# Changes to a minibinder against a Nudix hydrolase domain-containing protein

Target, a Nudix hydrolase domain-containing protein (possibly a single domain of it): MRYRACSLCIIKRGESILLEQFPEEDGIITFRPVGGTIEYGEDSKSAVIREVKEEINIDIIEPKLIGIIEHIFPWYGEIGHEYDFIYEASFSRMDNYNKNEFEGIEGEKKFIAVWKNLDDFEENLQYKLVPDGLYEMLTSGQISDIKHINTKDLLAFKGA

Starting binder: HDDDDDDDKQKEEEKEYKAILKVLRPLFKALLARYKELEPKAKDNDEYKPELEALKAEIREVVAVIVQIRYQLRHFRQ

Predicted structure:
Amino acid sequence: MRYRACSLCIIKRGESILLEQFPEEDGIITFRPVGGTIEYGEDSKSAVIREVKEEINIDIIEPKLIGIIEHIFPWYGEIGHEYDFIYEASFSRMDNYNKNEFEGIEGEKKFIAVWKNLDDFEENLQYKLVPDGLYEMLTSGQISDIKHINTKDLLAFKGA
Amino acid sequence: HDDDDDDDKQKEEEKEYKAILKVLRPLFKALLARYKELEPKAKDNDEYKPELEALKAEIREVVAVIVQIRYQLRHFRQ
Repeated sequence: MRYRACSLCIIKRGESILLEQFPEEDGIITFRPVGGTIEYGEDSKSAVIREVKEEINIDIIEPKLIGIIEHIFPWYGEIGHEYDFIYEASFSRMDNYNKNEFEGIEGEKKFIAVWKNLDDFEENLQYKLVPDGLYEMLTSGQISDIKHINTKDLLAFKGA
Repeated sequence: HDDDDDDDKQKEEEKEYKAILKVLRPLFKALLARYKELEPKAKDNDEYKPELEALKAEIREVVAVIVQIRYQLRHFRQ
């Protein structure tokens, strides 16, 4: 994989945001906004609308780009490169804000999306918000910046 | 013709990631256990608070590395 682009959707309910909850692994529960890969010939705004509809069957309105996370990481002796376009949007129908869980599907895998306050990640060391850089983007208030996350030397961590 | 060299590099990298996880998983468990022991003491005694904050930071770093490695390994399994 040389380049990959994704669109991810931040939907707020009060101080909470809607997140896909991944199964617990190694005592860690990982959370990510709903979204996915930008398809060939598709712009990032169209992708975020499509992905939310496909995955949780919800229409969103007023998607606004709030930032981009560029992630550079090791990939099979090469460098992987991912761009995550972070959008903020609202539900089209207000009654969807009354749901506490959303059943979703990503490909053929079922998932549950839940509301989480960002403070939950400060208080629960077993919770991880992904992608890296997203927590800082959402808590710092910096908008329309590119966050540069570089772990290309992950395998060189050894020693010391 | 380069497929064999690429396969060997991928197997070595995957092996290295798995070796790192073998170290990091028990480290995470140990750090978390220490955090659970220390956290109530820090509520009663401010002398424990610097150690608690350093421990929290270390746990978050270890978690981030574990999650990143699992992401890399998941893509290898495709």

All structures and outcomes below are computed predictions, not measurements, and real binding may differ.

## 1. R60L and E61R

In the binder's second helix, R60 forms a salt bridge and a hydrogen bond with target E122 and lies against L125, while E61 grazes target F157. Swapping in R60L and E61R is predicted to leave binding about the same, so the starting design remains the incumbent, the best so far. L60 only brushes target L125, and R61 target L154. The E122 contacts appear dispensable here, although new packing by binder Y17 and I20 may compensate.

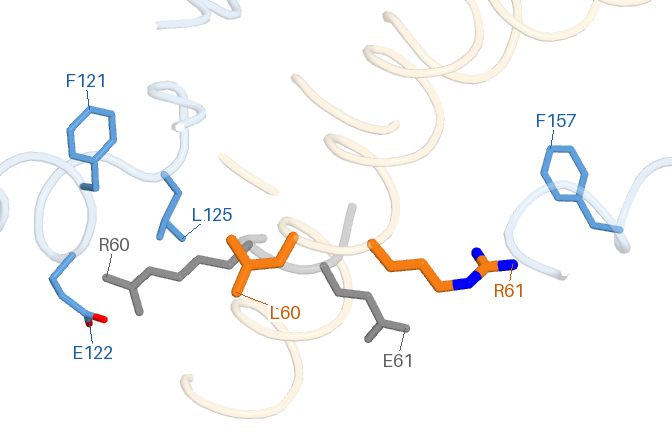
R60L and E61R near target E122, L125 and F157, with old side chains in gray, new ones in orange and target residues in blue, as in every close-up. In every panel, a dashed line is a polar contact in that particular model; only those that persist from model to model count as bonds in the text.

## 2. E13D and A64S

First-helix E13 hydrogen-bonds to the backbone of target Y76 and G77 and touches Y76 and L155; second-helix A64 skims target K128. With E13D and A64S in place, the mutant roughly matches the incumbent in prediction and is not kept. The shorter D13 retains only the Y76 packing, while S64 hydrogen-bonds to target D132, possibly an even trade.

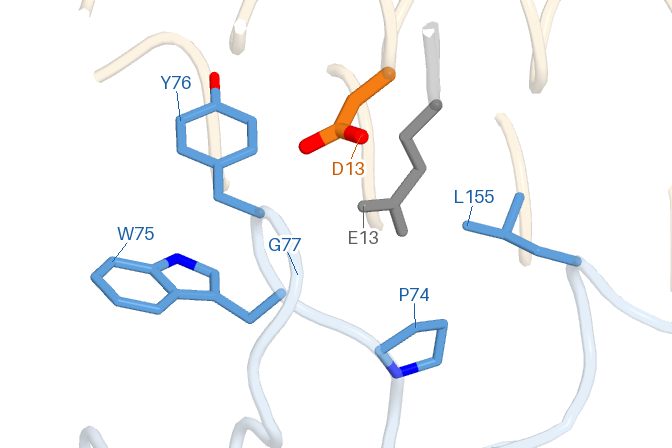
E13D beside target Y76, G77 and L155.

## 3. E13I and F76P

E13 again gives up its side chain, this time along with F76, a binder loop residue that packs against target Y76 and hydrogen-bonds to it through the backbone. With E13I and F76P, the modelled complex seems more tightly bound, and this mutant becomes the incumbent. I13 rests on target Y76, P76 scarcely reaches it, and binder Y17 and Q68 gain hydrogen bonds to the target backbone at Y76 and P74. A hydrophobic side chain may suit the tyrosine ring better than an acid does, but neither change is isolated.

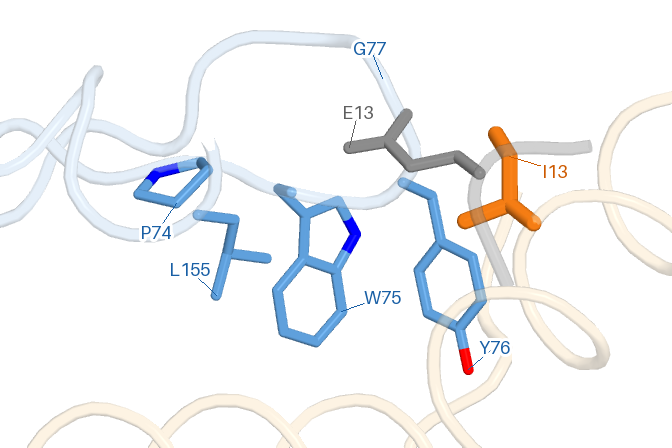
E13I beside target P74, Y76 and G77.

## 4. K56N and V63Y

In the second helix, K56 pairs with target E122 and touches L125, while V63 sits against target I28 and K128. The K56N/V63Y mutant is expected to associate far less readily than the incumbent and is discarded. It has no reliable modelled pose, so its contacts are unknown. Tyrosine may be too large for the valine's place, though losing the lysine could contribute.

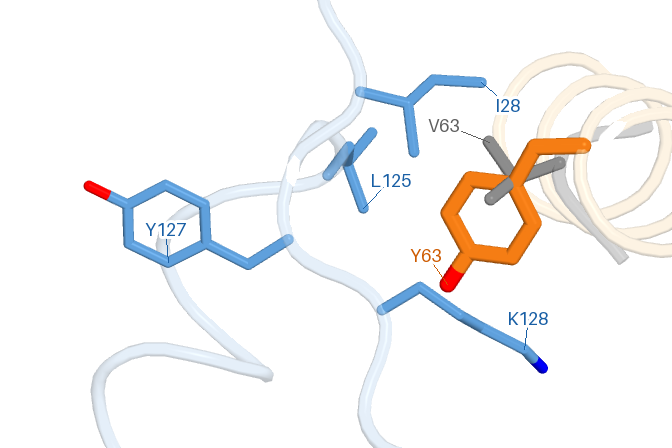
V63Y with target I28, L125 and K128.

## 5. Y35L and H75W

First-helix Y35 leans on target L125, and the binder's loop residue H75 on target W75. Y35L with H75W is probably neutral for predicted binding, and the incumbent stays. L35 preserves the L125 contact. The new tryptophan spreads over target R2, Y3, R4, F73, W75 and G80 and hydrogen-bonds to E82, while binder K56 loses its salt bridge. A broader contact surface brings no evident gain.

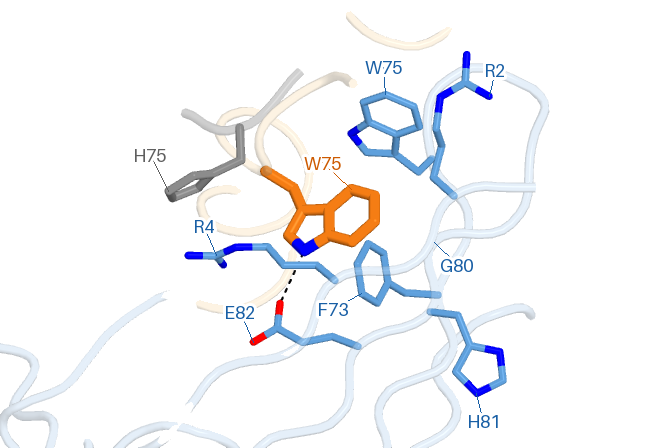
H75W near target R4, F73, W75 and E82, with the old binder laid onto the new pose.

## 6. E14T and F28Q

In the first helix, E14 touches target Y76, and F28 covers target I28 and Q126. The E14T/F28Q mutant approximately keeps its predicted affinity and is not adopted. T14 hardly meets Y76, while Q28 hydrogen-bonds to target Q126 and the D26 backbone. These polar bonds may substitute for the aromatic packing.

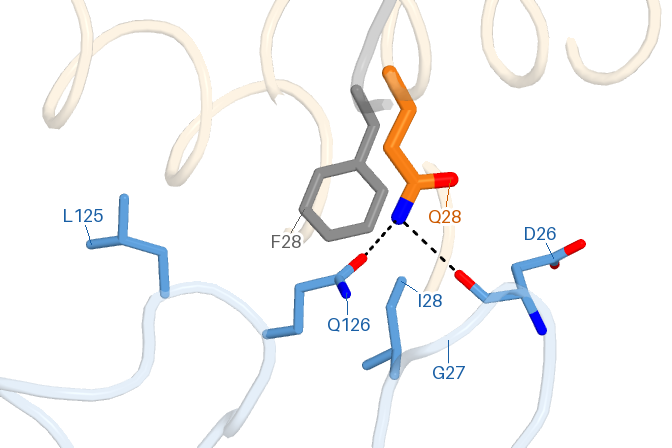
F28Q among target D26, I28 and Q126.

## 7. I59Y and E61D

Second-helix I59 packs against target L125, and E61 lightly touches target F157. Swapping in I59Y and E61D gives a weaker predicted binder, which is rejected. Y59 still meets L125, but D61 has no lasting contact, and binder R60 and I66 lose their packing on target L125 and I28. Since E61 contributes little contact, the bulky tyrosine is the likelier cause.

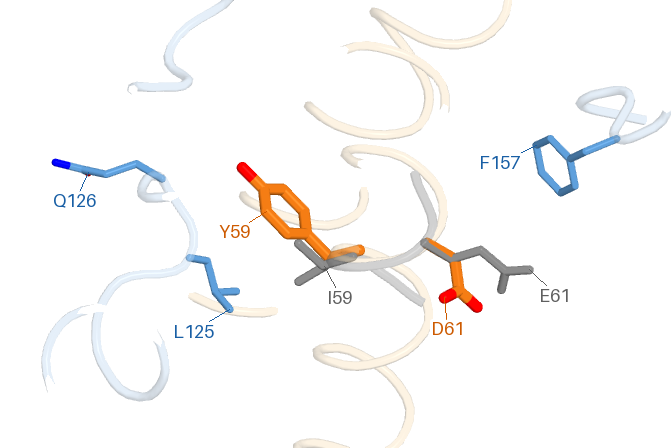
I59Y and E61D with target L125, Q126 and F157.

## 8. L55T and E61K

Second-helix L55 makes no persistent target contact, and E61 has only its light touch on target F157. With L55T and E61K in place, the mutant is computed to be about level with the incumbent, which stays. Neither new residue engages the target steadily, and even reversing the charge at 61 appears tolerated.

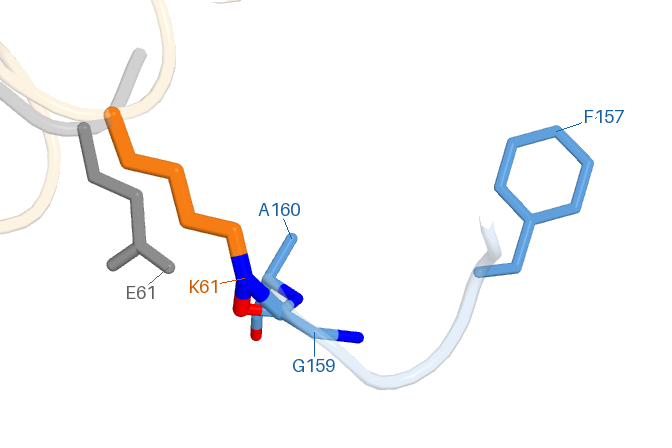
E61K near target F157, G159 and A160.

## 9. I20Q and Q72I

First-helix I20 has no stable target contact in the incumbent. Second-helix Q72 hydrogen-bonds to the backbone of target P74 and Y76 and touches W75 and Y76. With I20Q and Q72I, the complex seems more tightly bound in the model, and both changes carry forward. Q20 reaches target L155. I72 packs along target F73, P74, W75 and Y76 while keeping its own backbone hydrogen bond to Y76, and binder Y71 gains contacts with target F73 and E82. Isoleucine plausibly suits this aromatic stretch, although its effect cannot be separated from that of Q20.

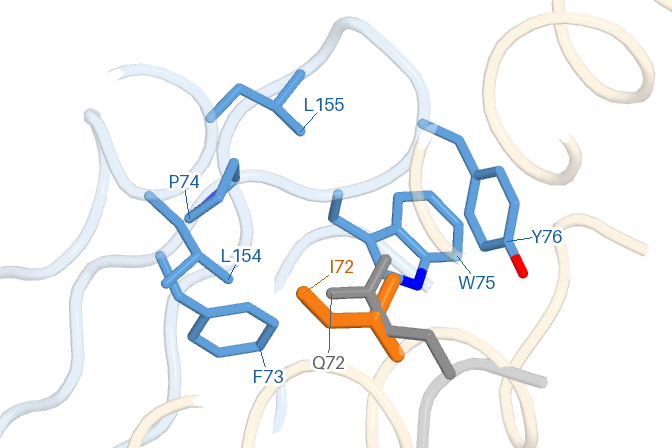
Q72I beside target F73, P74, W75 and Y76.

## 10. R70A and Y71H

Second-helix R70 forms salt bridges with target E25 and D26, while Y71 hydrogen-bonds to target R4 and E82 and touches F73. The R70A/Y71H mutant is predicted to associate less readily and is dropped. A70 barely reaches E25, and H71 rests on target W75 instead of its former partners. Losing polar contacts on both patches together probably explains the decline.

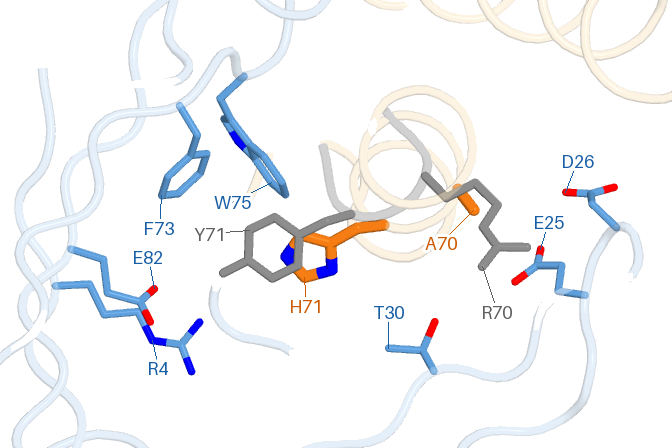
R70A and Y71H with target R4, E25, D26, F73 and E82.

## 11. Q10N and H75A

First-helix Q10 touches target Y76, and the binder's H75 hydrogen-bonds through its backbone to target W75. Q10N with H75A is probably neutral for computed binding, so the incumbent stands. N10 and A75 pack against those same partners, suggesting that the histidine ring is unnecessary.

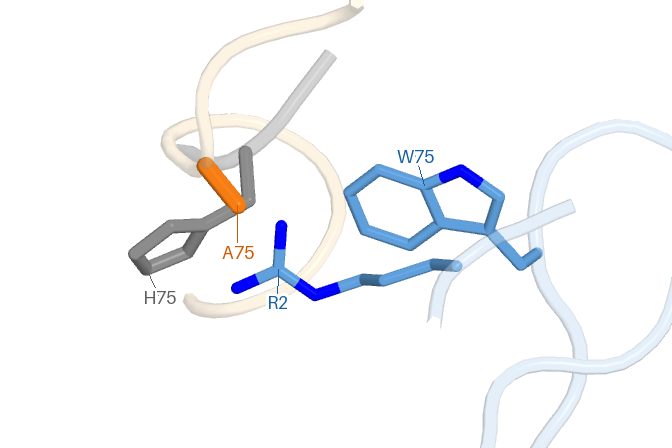
H75A near target R2 and W75.

## 12. Q10V and I66M

Binder Q10 lies against target Y76, and second-helix I66 against target I28. The Q10V/I66M mutant largely keeps its predicted affinity and is set aside. V10 maintains the Y76 contact, while the flexible M66 touches target D26 as well as I28. Position 10 seems not to need a polar side chain.

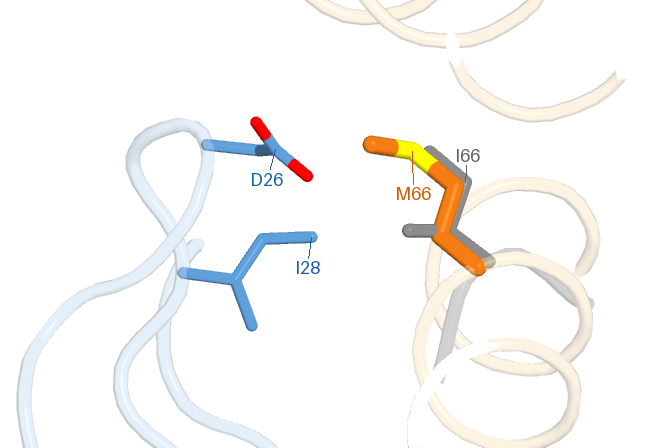
I66M beside target D26 and I28.

## 13. E14F and I66L

Binder E14 contacts target Y76, and I66 contacts target I28. Swapping in E14F and I66L weakens predicted binding, and the incumbent remains. Both new residues keep those partners, but binder Y17, R70 and Y71 lose contacts with target Y76, the E25 backbone and F73, respectively. Other contacts form near target L155. A shifted fit may be responsible, but the contacts do not show which change causes it.

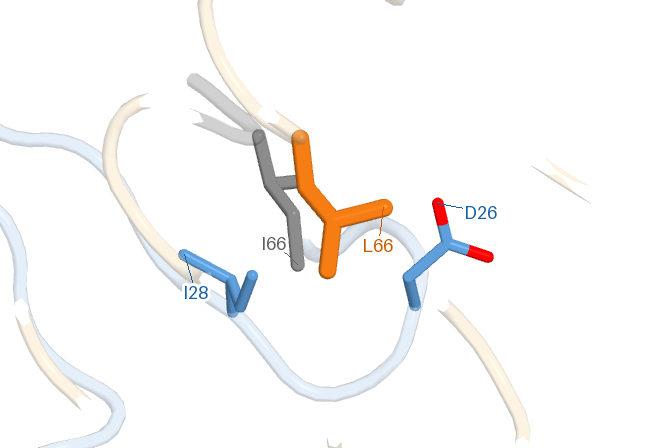
I66L beside target D26 and I28.

## 14. R70Y and L73F

Binder R70 pairs with target E25 and D26, and second-helix L73 grazes target Y76. With R70Y and L73F in place, the mutant is expected to roughly match the incumbent and is not retained. Y70 packs on both acids and hydrogen-bonds to D26; the new phenylalanine still only grazes Y76. A hydrogen-bond donor may thus suffice at 70 without a positive charge.

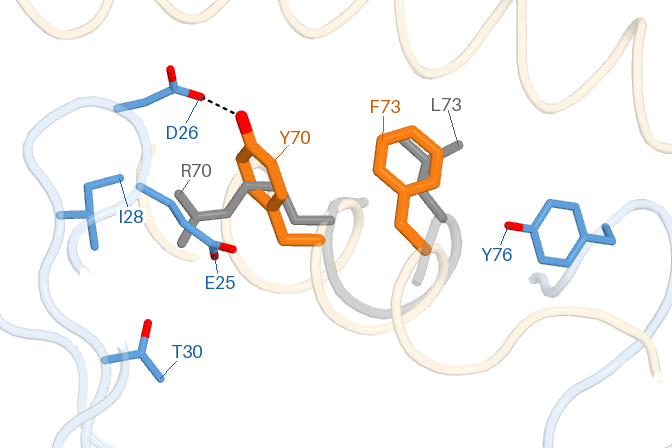
R70Y and L73F with target E25, D26 and Y76.

## 15. V63H and R70F

Binder V63 sits against target I28 and K128, and R70 engages target E25 and D26. With V63H and R70F, the modelled complex seems much more loosely bound, and the mutant is discarded. H63 contacts target I28 and the L125–K128 stretch, while neighboring binder R60 loses its L125 packing and E122 hydrogen bond. F70, lacking a side-chain donor, touches only target E24. As in mutant 4, a ring at 63 may crowd the interface, here possibly compounded by the lost salt bridges.

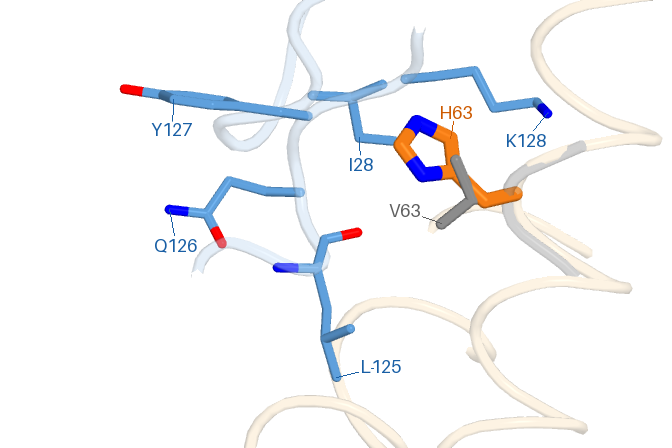
V63H among target I28, L125, Q126 and K128.

## 16. V63L and V65L

In the second helix, V63 contacts target I28 and K128, and V65 contacts target L154 and F157. V63L with V65L is probably neutral for predicted binding and is not carried forward. L63 keeps both partners, while L65 exchanges F157 for target L155. Modest aliphatic growth apparently fits at 63, in contrast to the rings tried there.

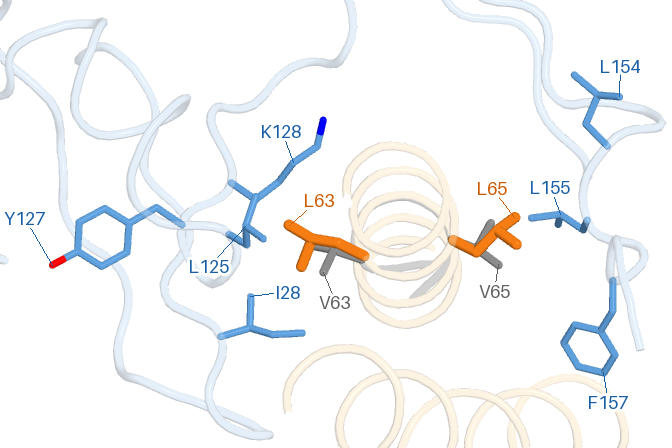
V63L and V65L with target I28, K128, L154 and L155.

## 17. F28L and H75S

Binder F28 rests on target I28, and H75 makes its backbone hydrogen bond to target W75. The F28L/H75S mutant roughly keeps its computed affinity, leaving the incumbent in place. L28 and S75 preserve these interactions, so neither position seems to require a ring.

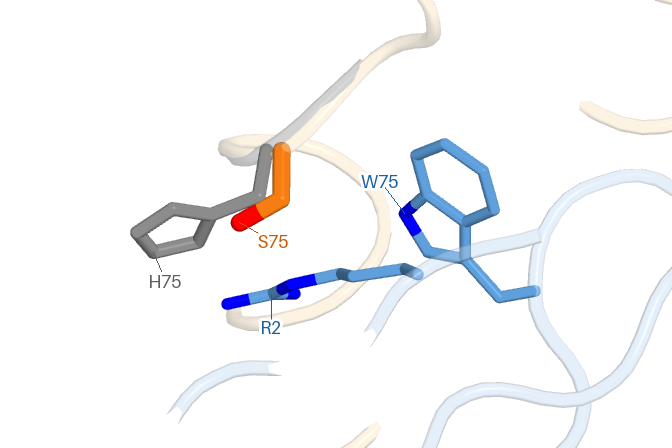
H75S near target R2 and W75.

## 18. I59L and A64P

Second-helix I59 packs on target L125, and A64 skims target K128 and D132. Swapping in I59L and A64P yields a weaker predicted binder, which is rejected. L59 retains L125 and P64 meets K128, but binder K56 loses its salt bridge to target E122, and L32 its contact with target Q126. Proline lacks the backbone amide hydrogen that a helix relies on and is the likelier cause, since serine is tolerated here in mutant 2.

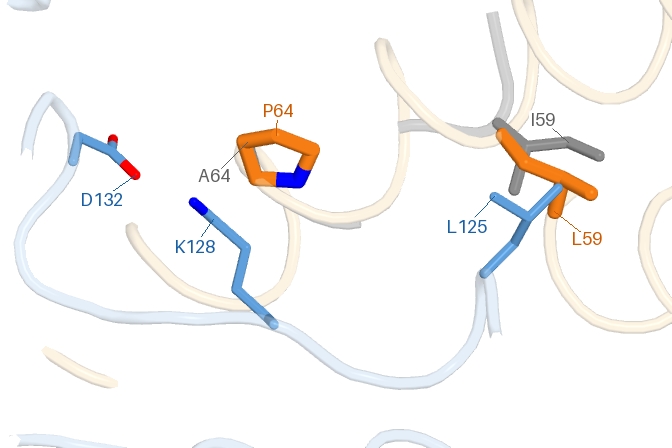
A64P and I59L with target L125, K128 and D132.

## 19. R60L and L73Y

Binder R60 engages target E122 and L125, while L73 lightly touches target Y76. The R60L/L73Y mutant is predicted to underperform the incumbent and is dropped. L60 loses the E122 interactions and only brushes L125, while Y73 makes a backbone hydrogen bond to target Y76. The lost salt bridge may matter, but R60L is tolerated in mutant 1, with a different partner change and background, so the cause remains uncertain.

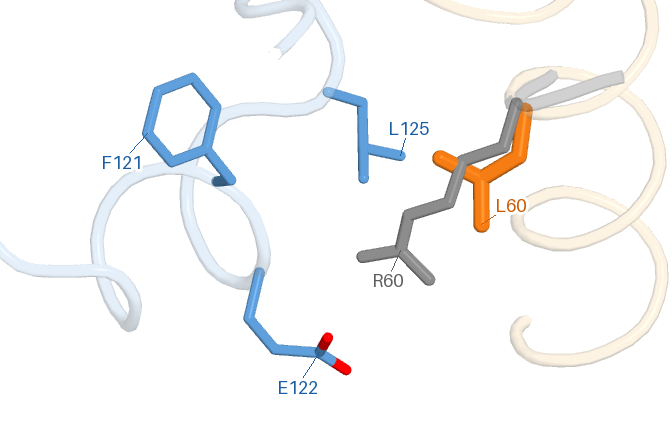
R60L near target F121, E122 and L125.

## Final design and target preferences

The best design is mutant 9, which carries E13I, I20Q, Q72I and F76P. It has a confidently modelled interface and is predicted to bind better than the starting design.

Final binder: HDDDDDDDKQKEIEKEYKAQLKVLRPLFKALLARYKELEPKAKDNDEYKPELEALKAEIREVVAVIVQIRYILRHPRQ

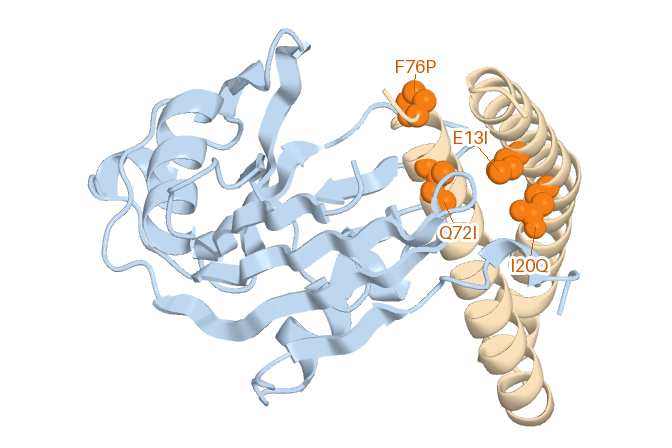
The final complex, with the target in pale blue, the binder in pale orange and side chains that differ from the start as orange spheres.

The predictions favor hydrophobic packing against target F73–Y76, supplied by binder I13, Y17 and I72, with Y71 also hydrogen-bonding to target R4 and E82. They favor aliphatic residues at binder 59, 63 and 66 against target L125, K128 and I28, and at 65 against target L154. Binder position 70 appears to need a donor, arginine or tyrosine, for target E25 and D26. Binder K56 and R60 complement target E122, though the evidence that they are needed is mixed.

Binder positions 10, 28 and 75 accept varied side chains without predicted gain. The predictions argue most strongly against rings at 63, and also against tyrosine at 59, proline at 64 and removing the polar contacts of 70 and 71 together. Because every mutant carries paired changes, these preferences for single positions remain inferences.